# Fitting a minibinder to the J domain of GFA2

How can a small protein grip a surface where aromatic rings lie among lysines and acidic side chains? The rings offer packing, but covering the charges around them means replacing water with suitable partners. This is the problem posed by the J domain of the mitochondrial chaperone dnaJ GFA2 from Arabidopsis thaliana.

Target sequence: DYYSVLGVSKNAQEGEIKKAYYGLAKKLHPDMNKDDPEAETKFQEVSKAYEILKDKEKRDLYDQVG

Starting binder, 94 residues: MEEKIIRLEKELREALEEAEEYIKEMERLVEEGSLKEAFDYIVILFNRFEEVVDILEELSPYNKRLARRYAREEDRLQNEFNSLIKEIIRKRRQ

The predicted pose of the binder on its target:
């Protein structure tokens, strides 16, 4: 669930989604300096969730097919 | 009221211009293969984008149309930044 990946509600507004993404991405960045493949995978998951939820059309489609 | 909008727009423009300058330098470093130096910009830029969103949220109640215009610019810069992060990760894998 992309909302749970970002730790936001299904009613989250665009600004809340952006701030959740930026905060999570910063935490995962230090782990990339340690060559941690789990941090990289988590970063990609967070980035994918953000890609879908930041775009109104993609978000609407995601919510529709649930 | 107008003075607050003018101040917020100035802060927003300055933050976005600075972010764009950092993205251009980061892009140059990635093209040169200087991945460690490019890496140093990642946290700085995430912090800058958080600040932009805060300013946009403060501006929006006063001038929603103006806030939306700058939000689109922030989205454009953020997309460029994310593409560079993906490139850095790919190049680290060899």
């Amino acid at each position: 669930d992309y909302y749970s990946v970002l730790g936001v509600s299904k009613n989250a507004q665009e600004g809340e989604i952006k701030k959740a993404y930026y905060g999570l991405a910063k935490k995962l960045h230090p782990d990339m300096n340690k060559d941690d493949p789990e941090a990289e995978t988590k970063f990609q998951e967070v980035s994918k969730a953000y890609e879908i939820l930041k775009d109104k059309e993609k978000r609407d489609l995601y919510d529709q097919v649930g | 009221m107008e003075e607050k909008i003018i101040r917020l727009e100035k802060e927003l423009r300055e933050a976005l211009e600075e972010a764009e300058e950092y993205i251009k330098e980061m892009e140059r470093l990635v093209e040169e293969g200087s991945l460690k130096e490019a890496f140093d910009y990642i946290v700085i830029l995430f912090n800058r984008f958080e600040e932009v969103v805060d300013i946009l949220e403060e501006l929006s109640p006063y001038n929603k149309r103006l806030a939306r215009r700058y939000a689109r610019e922030e989205d454009r810069l953020q997309n460029e930044f994310n593409s560079l992060i993906k490139e850095i990760i790919r190049k680290r894998r060899q």

All structures and all gains or losses in binding here are computed predictions, with no measurement to confirm them. Each variant is made from the best design so far and compared with it. Mutations always refer to the binder, which meets the target through its second and third helices.

## Helix 3 and its contacts

Q: Binder N82 hydrogen-bonds to target Y21. What does N82T do?

A: Predicted binding is about the same, and the starting design stays. Threonine only grazes the tyrosine, which suggests that this hydrogen bond contributes little here.

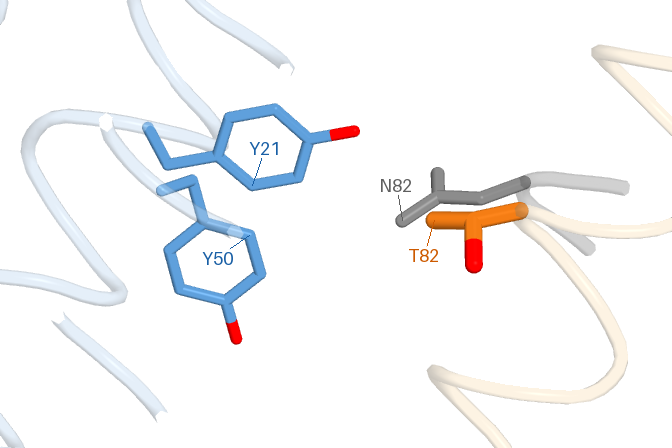
N82T beside target Y21 and Y50, with the old side chain gray, the new one orange and target residues blue. Only one of the repeated predictions is pictured each time, with dashes for its possible hydrogen bonds; the description keeps to bonds found in a majority of the models.

Q: Near the end of helix 3, binder R92 lies against target M32. How does R92L fare?

A: It is inferior by the score and is dropped. Leucine might seem a natural partner for methionine, but the variant cannot be placed reliably on the target, so no contacts explain the result.

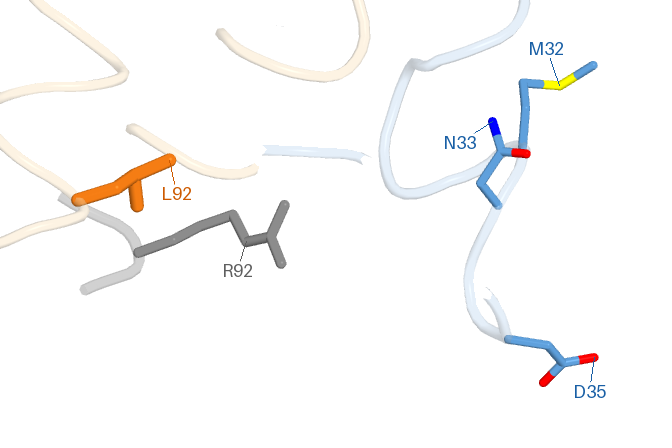
R92L with target M32, N33 and D35.

## The central aromatic patch

Q: On helix 2, binder V43 touches target H29, and F46 rests on target Y21, Y22, A25 and K26. Binder E50 lies on target Y22 and forms a salt bridge with K26. What follows from V43A/F46M/E50R?

A: The variant is predicted to bind more weakly and is set aside. Its position on the target is uncertain. Reduced packing or a positive charge near a lysine could be responsible, but the three mutations cannot be separated.

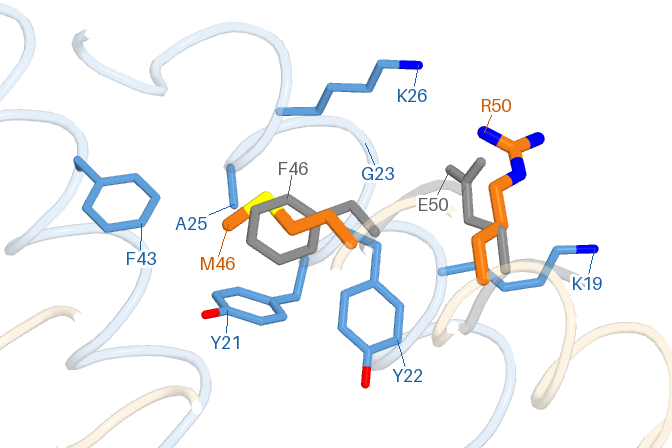
F46M and E50R around target Y21, Y22, A25 and K26.

Q: Binder Q78, on helix 3, sits against target Y22 and Y50 and hydrogen-bonds to target K54. What about Q78D?

A: Tighter binding is predicted, making this the best design so far. Aspartate hydrogen-bonds to both tyrosines and forms a salt bridge with the lysine, while binder N82 gains packing on target Y21. A short carboxylate probably suits this cluster of hydrogen-bond donors.

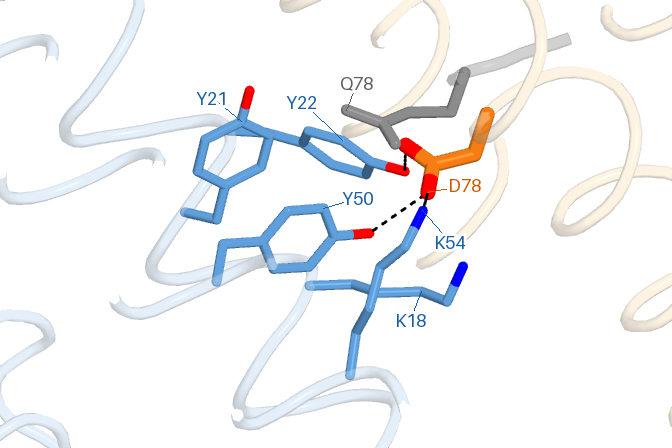
Q78D among target Y22, Y50 and K54.

Q: Binder N47 hydrogen-bonds to target K26, N82 bonds to and rests on target Y21, and K86 pairs with target E51. How does N47K/N82F/K86Y compare?

A: The score is essentially level, so the mutations are not kept. Binder F82 spreads over target Y21, S47, Y50 and E51, and Y86 touches and hydrogen-bonds to target E51. Binder K47 hardly meets target K26. Added packing may simply offset the lost polar contacts.

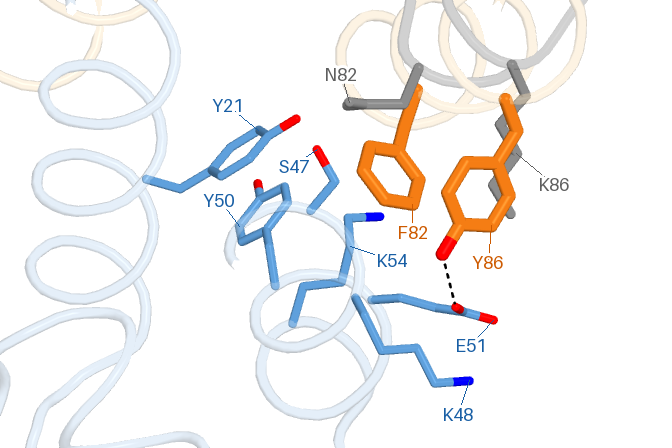
N82F and K86Y near target Y21, S47, Y50 and E51.

## Helix 2, from the target loop to the lysines

Q: Binder F39 covers target H29, P30 and D31. What happens with F39S?

A: This variant is superior by the score and is carried forward. Serine gives up the packing and hydrogen-bonds to target D31. A small hydroxyl plausibly suits that acidic neighbor better than a bulky nonpolar ring does.

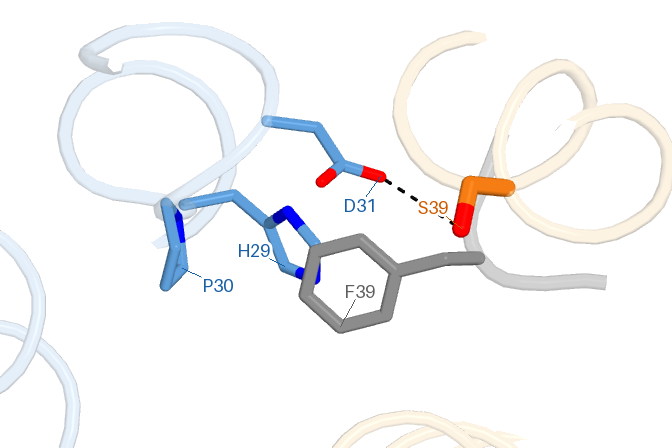
F39S beside target H29, P30 and D31.

Q: Binder N47 and E50 make polar contacts with target K26, while F49 and E50 lean on target Y22. What is the effect of N47T/F49S/E50P?

A: Binding is predicted to weaken, and the variant is discarded. Serine and proline still touch target Y22, but both polar links to K26 disappear. Binder E74 also loses its hydrogen bond to target Y22, and D78 its packing there. Proline may disturb the helix, though its share is not isolated.

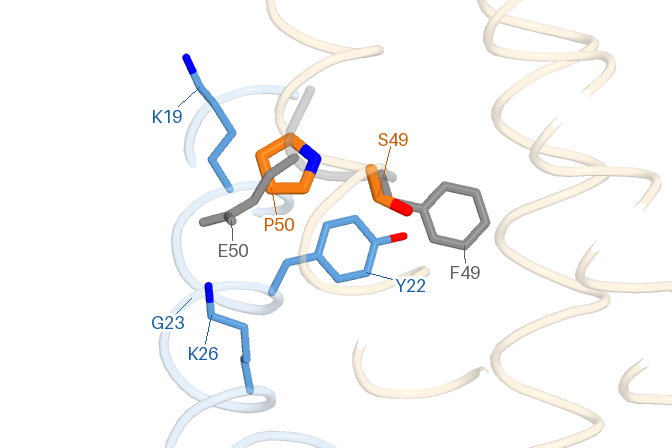
E50P and F49S near target Y22 and K26.

Q: Binder F46 sits in the central patch, F49 touches target Y22, and D78 links target Y22, Y50 and K54. Where does F46W/F49Y/D78E leave the design?

A: It is far inferior by the score and is not adopted. Binder W46 reaches target H29 and F43 but leaves Y21, to which binder N82 also loses its hydrogen bond. Binder Y49 still touches target Y22, and E78 adds a salt bridge to target K18. These contacts do not explain so large a drop, though three larger side chains may crowd the interface.

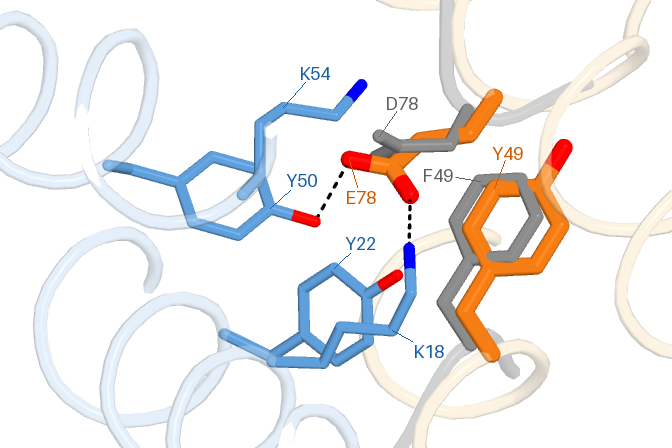
D78E and F49Y with target K18, Y22, Y50 and K54.

Q: Binder K36 has no lasting target contact, while E50 rests on target Y22 and pairs with K26. What does K36D/E50Y bring?

A: The pair is predicted to bind more tightly and joins the best design so far. Binder Y50 lies against target K19 and Y22, and binder V43 now touches target K26. The new ring may repay the lost salt bridge through packing. Binder D36 makes no steady contact, but could help by making the binder more negative, so the credit remains unassigned.

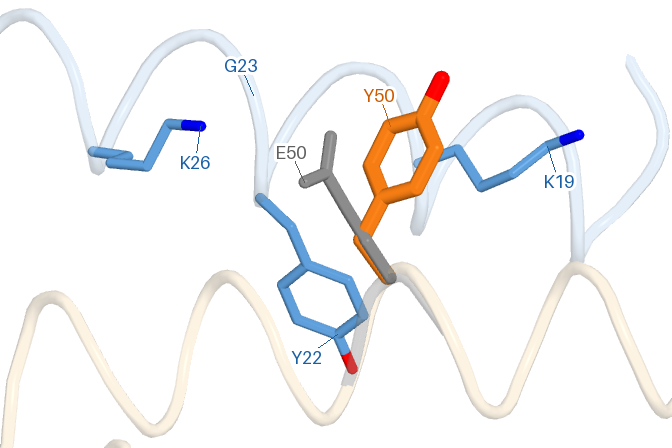
E50Y beside target K19, Y22 and K26.

## Charged partners along the interface

Q: Binder E57 pairs with target K19. Binder E74 packs and pairs with target K18 and hydrogen-bonds to Y22, while I85 touches target F43. What comes of E57Q/E74H/I85G?

A: Weaker binding is predicted, so the design stays as it was. Binder Q57 hydrogen-bonds to target K19, and H74 still contacts target K18 and Y22, but both salt bridges are gone, as is one from binder D78 to target K18. Glycine loses touch with target F43. Lost charge pairing and lost packing may both contribute.

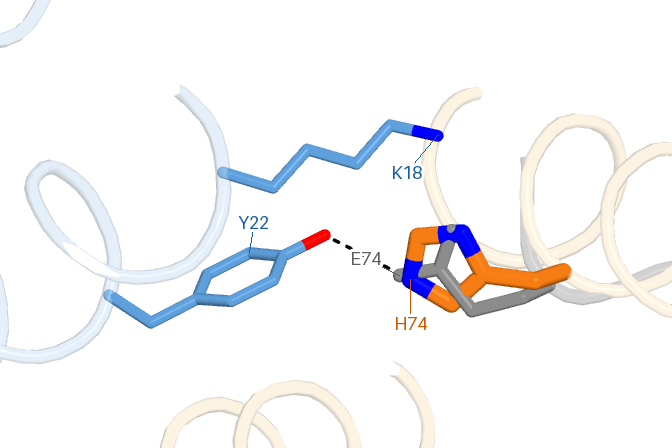
E74H with target K18 and Y22.

Q: In the best design so far, binder R92 has no stable target contact. What does R92K do?

A: Predicted binding holds about steady, and arginine is retained. Lysine forms a salt bridge with target D31, perhaps one too exposed to water to add much.

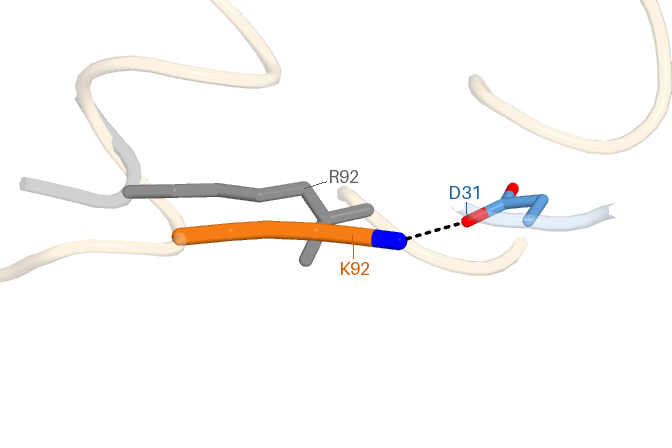
R92K near target D31.

Q: Binder N47 hydrogen-bonds to target K26, E74 engages target K18 and Y22, and K86 just brushes target E51. How does N47M/E74I/K86V perform?

A: It is predicted to bind much more weakly and is rejected. Methionine lies against target K26, but isoleucine and valine find no steady partners. Binder D78, N82 and I85 also lose packing on the target's rings. Removing the polar links to two lysines is a plausible cause, although no single mutation can be blamed.

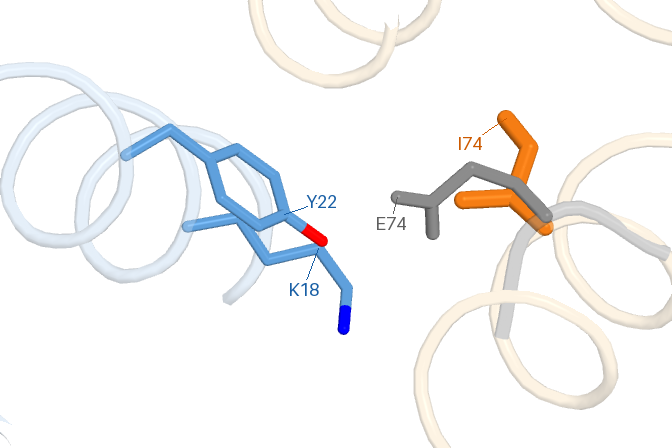
E74I beside target K18 and Y22.

## The two helices around the target loop

Q: Binder I42 touches target H29, V43 touches target K26, and D54 forms a salt bridge with target K19. What results from I42V/V43I/D54S?

A: The variant is superior by the score and becomes the best design so far. Binder V42 keeps its contact, I43 spans target K26, H29 and M32, and F46 gains contact with target F43. Binder S54 scarcely reaches target K19. Better packing may outweigh the lost salt bridge, especially as binder E57 still pairs with that lysine.

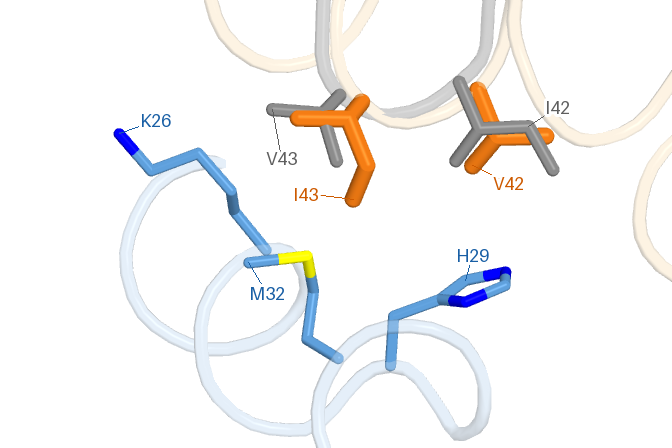
V43I and I42V with target K26, H29 and M32.

Q: Binder R92 now forms a salt bridge with target D31. What does R92K do in this setting?

A: It is predicted to bind more weakly and is not kept. Lysine finds no steady partner, and binder S39 also loses its hydrogen bond to target D31. The same mutation made little difference when arginine was unengaged, so its cost seems to depend on the contacts it displaces.

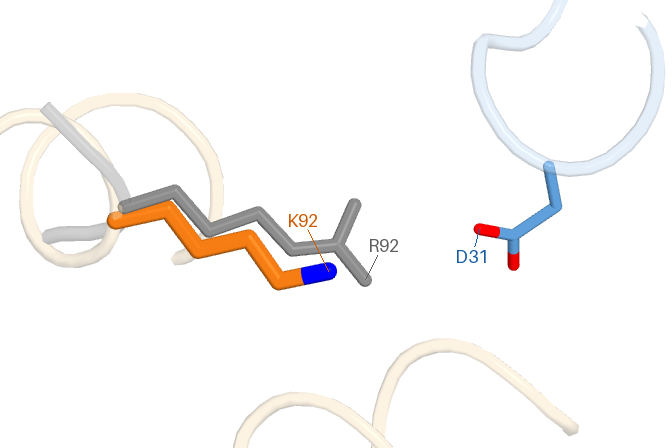
R92K and target D31.

## Helix 3 and neighboring positions

Q: Binder F81 makes no steady target contact, while N82 bonds to and rests on target Y21. How does F81L/N82T fare?

A: The score marks it as inferior, and it is dropped. Neither new residue holds a target contact. Binder F46 and I89 come away from target F43, and binder K86 loses a salt bridge to target E51. N82T alone changed little in the starting design, so F81 may support the interface indirectly, or N82 may matter more by now.

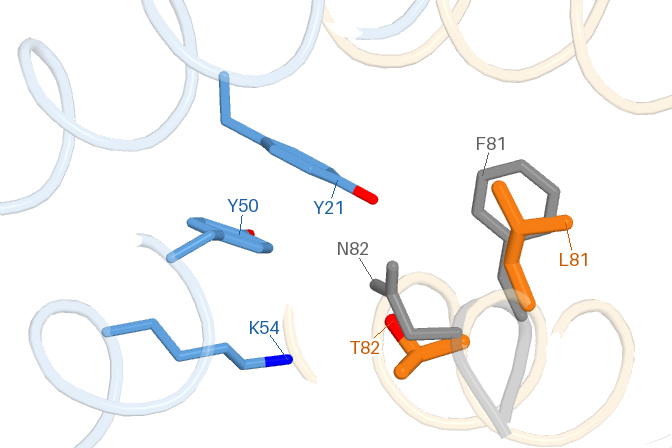
N82T and F81L near target Y21, Y50 and K54.

Q: Binder S34, in a loop, and R68, on helix 3, lack lasting target contacts, while R92 pairs with target D31. What about S34R/R68A/R92K?

A: Predicted binding is weaker, and the mutations are left behind. None of the new residues engages the target steadily. R92K alone was unfavorable in this same design and may account for the loss.

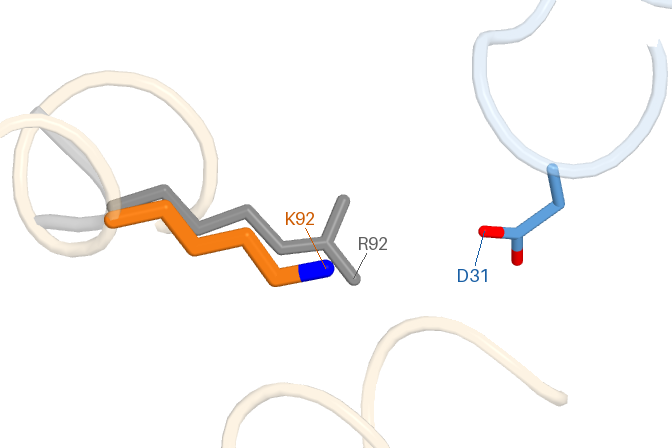
R92K shown with target D31.

## What this target wants from a binder

The best design overall carries K36D/F39S/I42V/V43I/E50Y/D54S/Q78D. It is predicted to bind far more tightly than the start, with a confidently modelled interface.

Final sequence: MEEKIIRLEKELREALEEAEEYIKEMERLVEEGSLDEASDYVIILFNRFYEVVSILEELSPYNKRLARRYAREEDRLDNEFNSLIKEIIRKRRQ

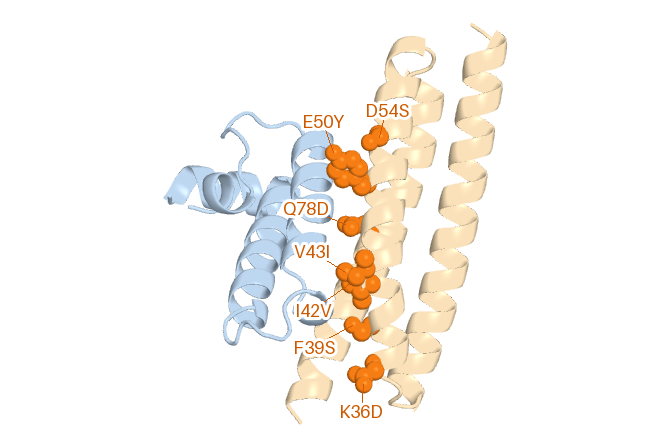
The final complex, with the target pale blue, the binder pale orange and the side chains that differ from the start as orange spheres.

The predictions favor a closely packed center on target Y21, Y22 and K26, supplied by binder F46, F49 and Y50. Medium nonpolar side chains extend it: binder V42 and I43 at target H29, and binder I85 and I89 at target F43. Many of these preferences rest on combined mutations.

Around that center, the predictions favor acids facing lysines, with binder E57 at target K19 and binder E74 at target K18. The clearest single-mutation gains come from short polar side chains: aspartate at binder position 78, among target Y22, Y50 and K54, and serine at binder position 39, beside target D31. Arginine is preferred at binder position 92 once it pairs with that same aspartate.

The predictions argue against enlarging binder positions 46, 49 and 78 together, stripping several polar partners from the lysines at once, or combining proline with smaller side chains in helix 2. An added contact alone is no assurance of tighter predicted binding.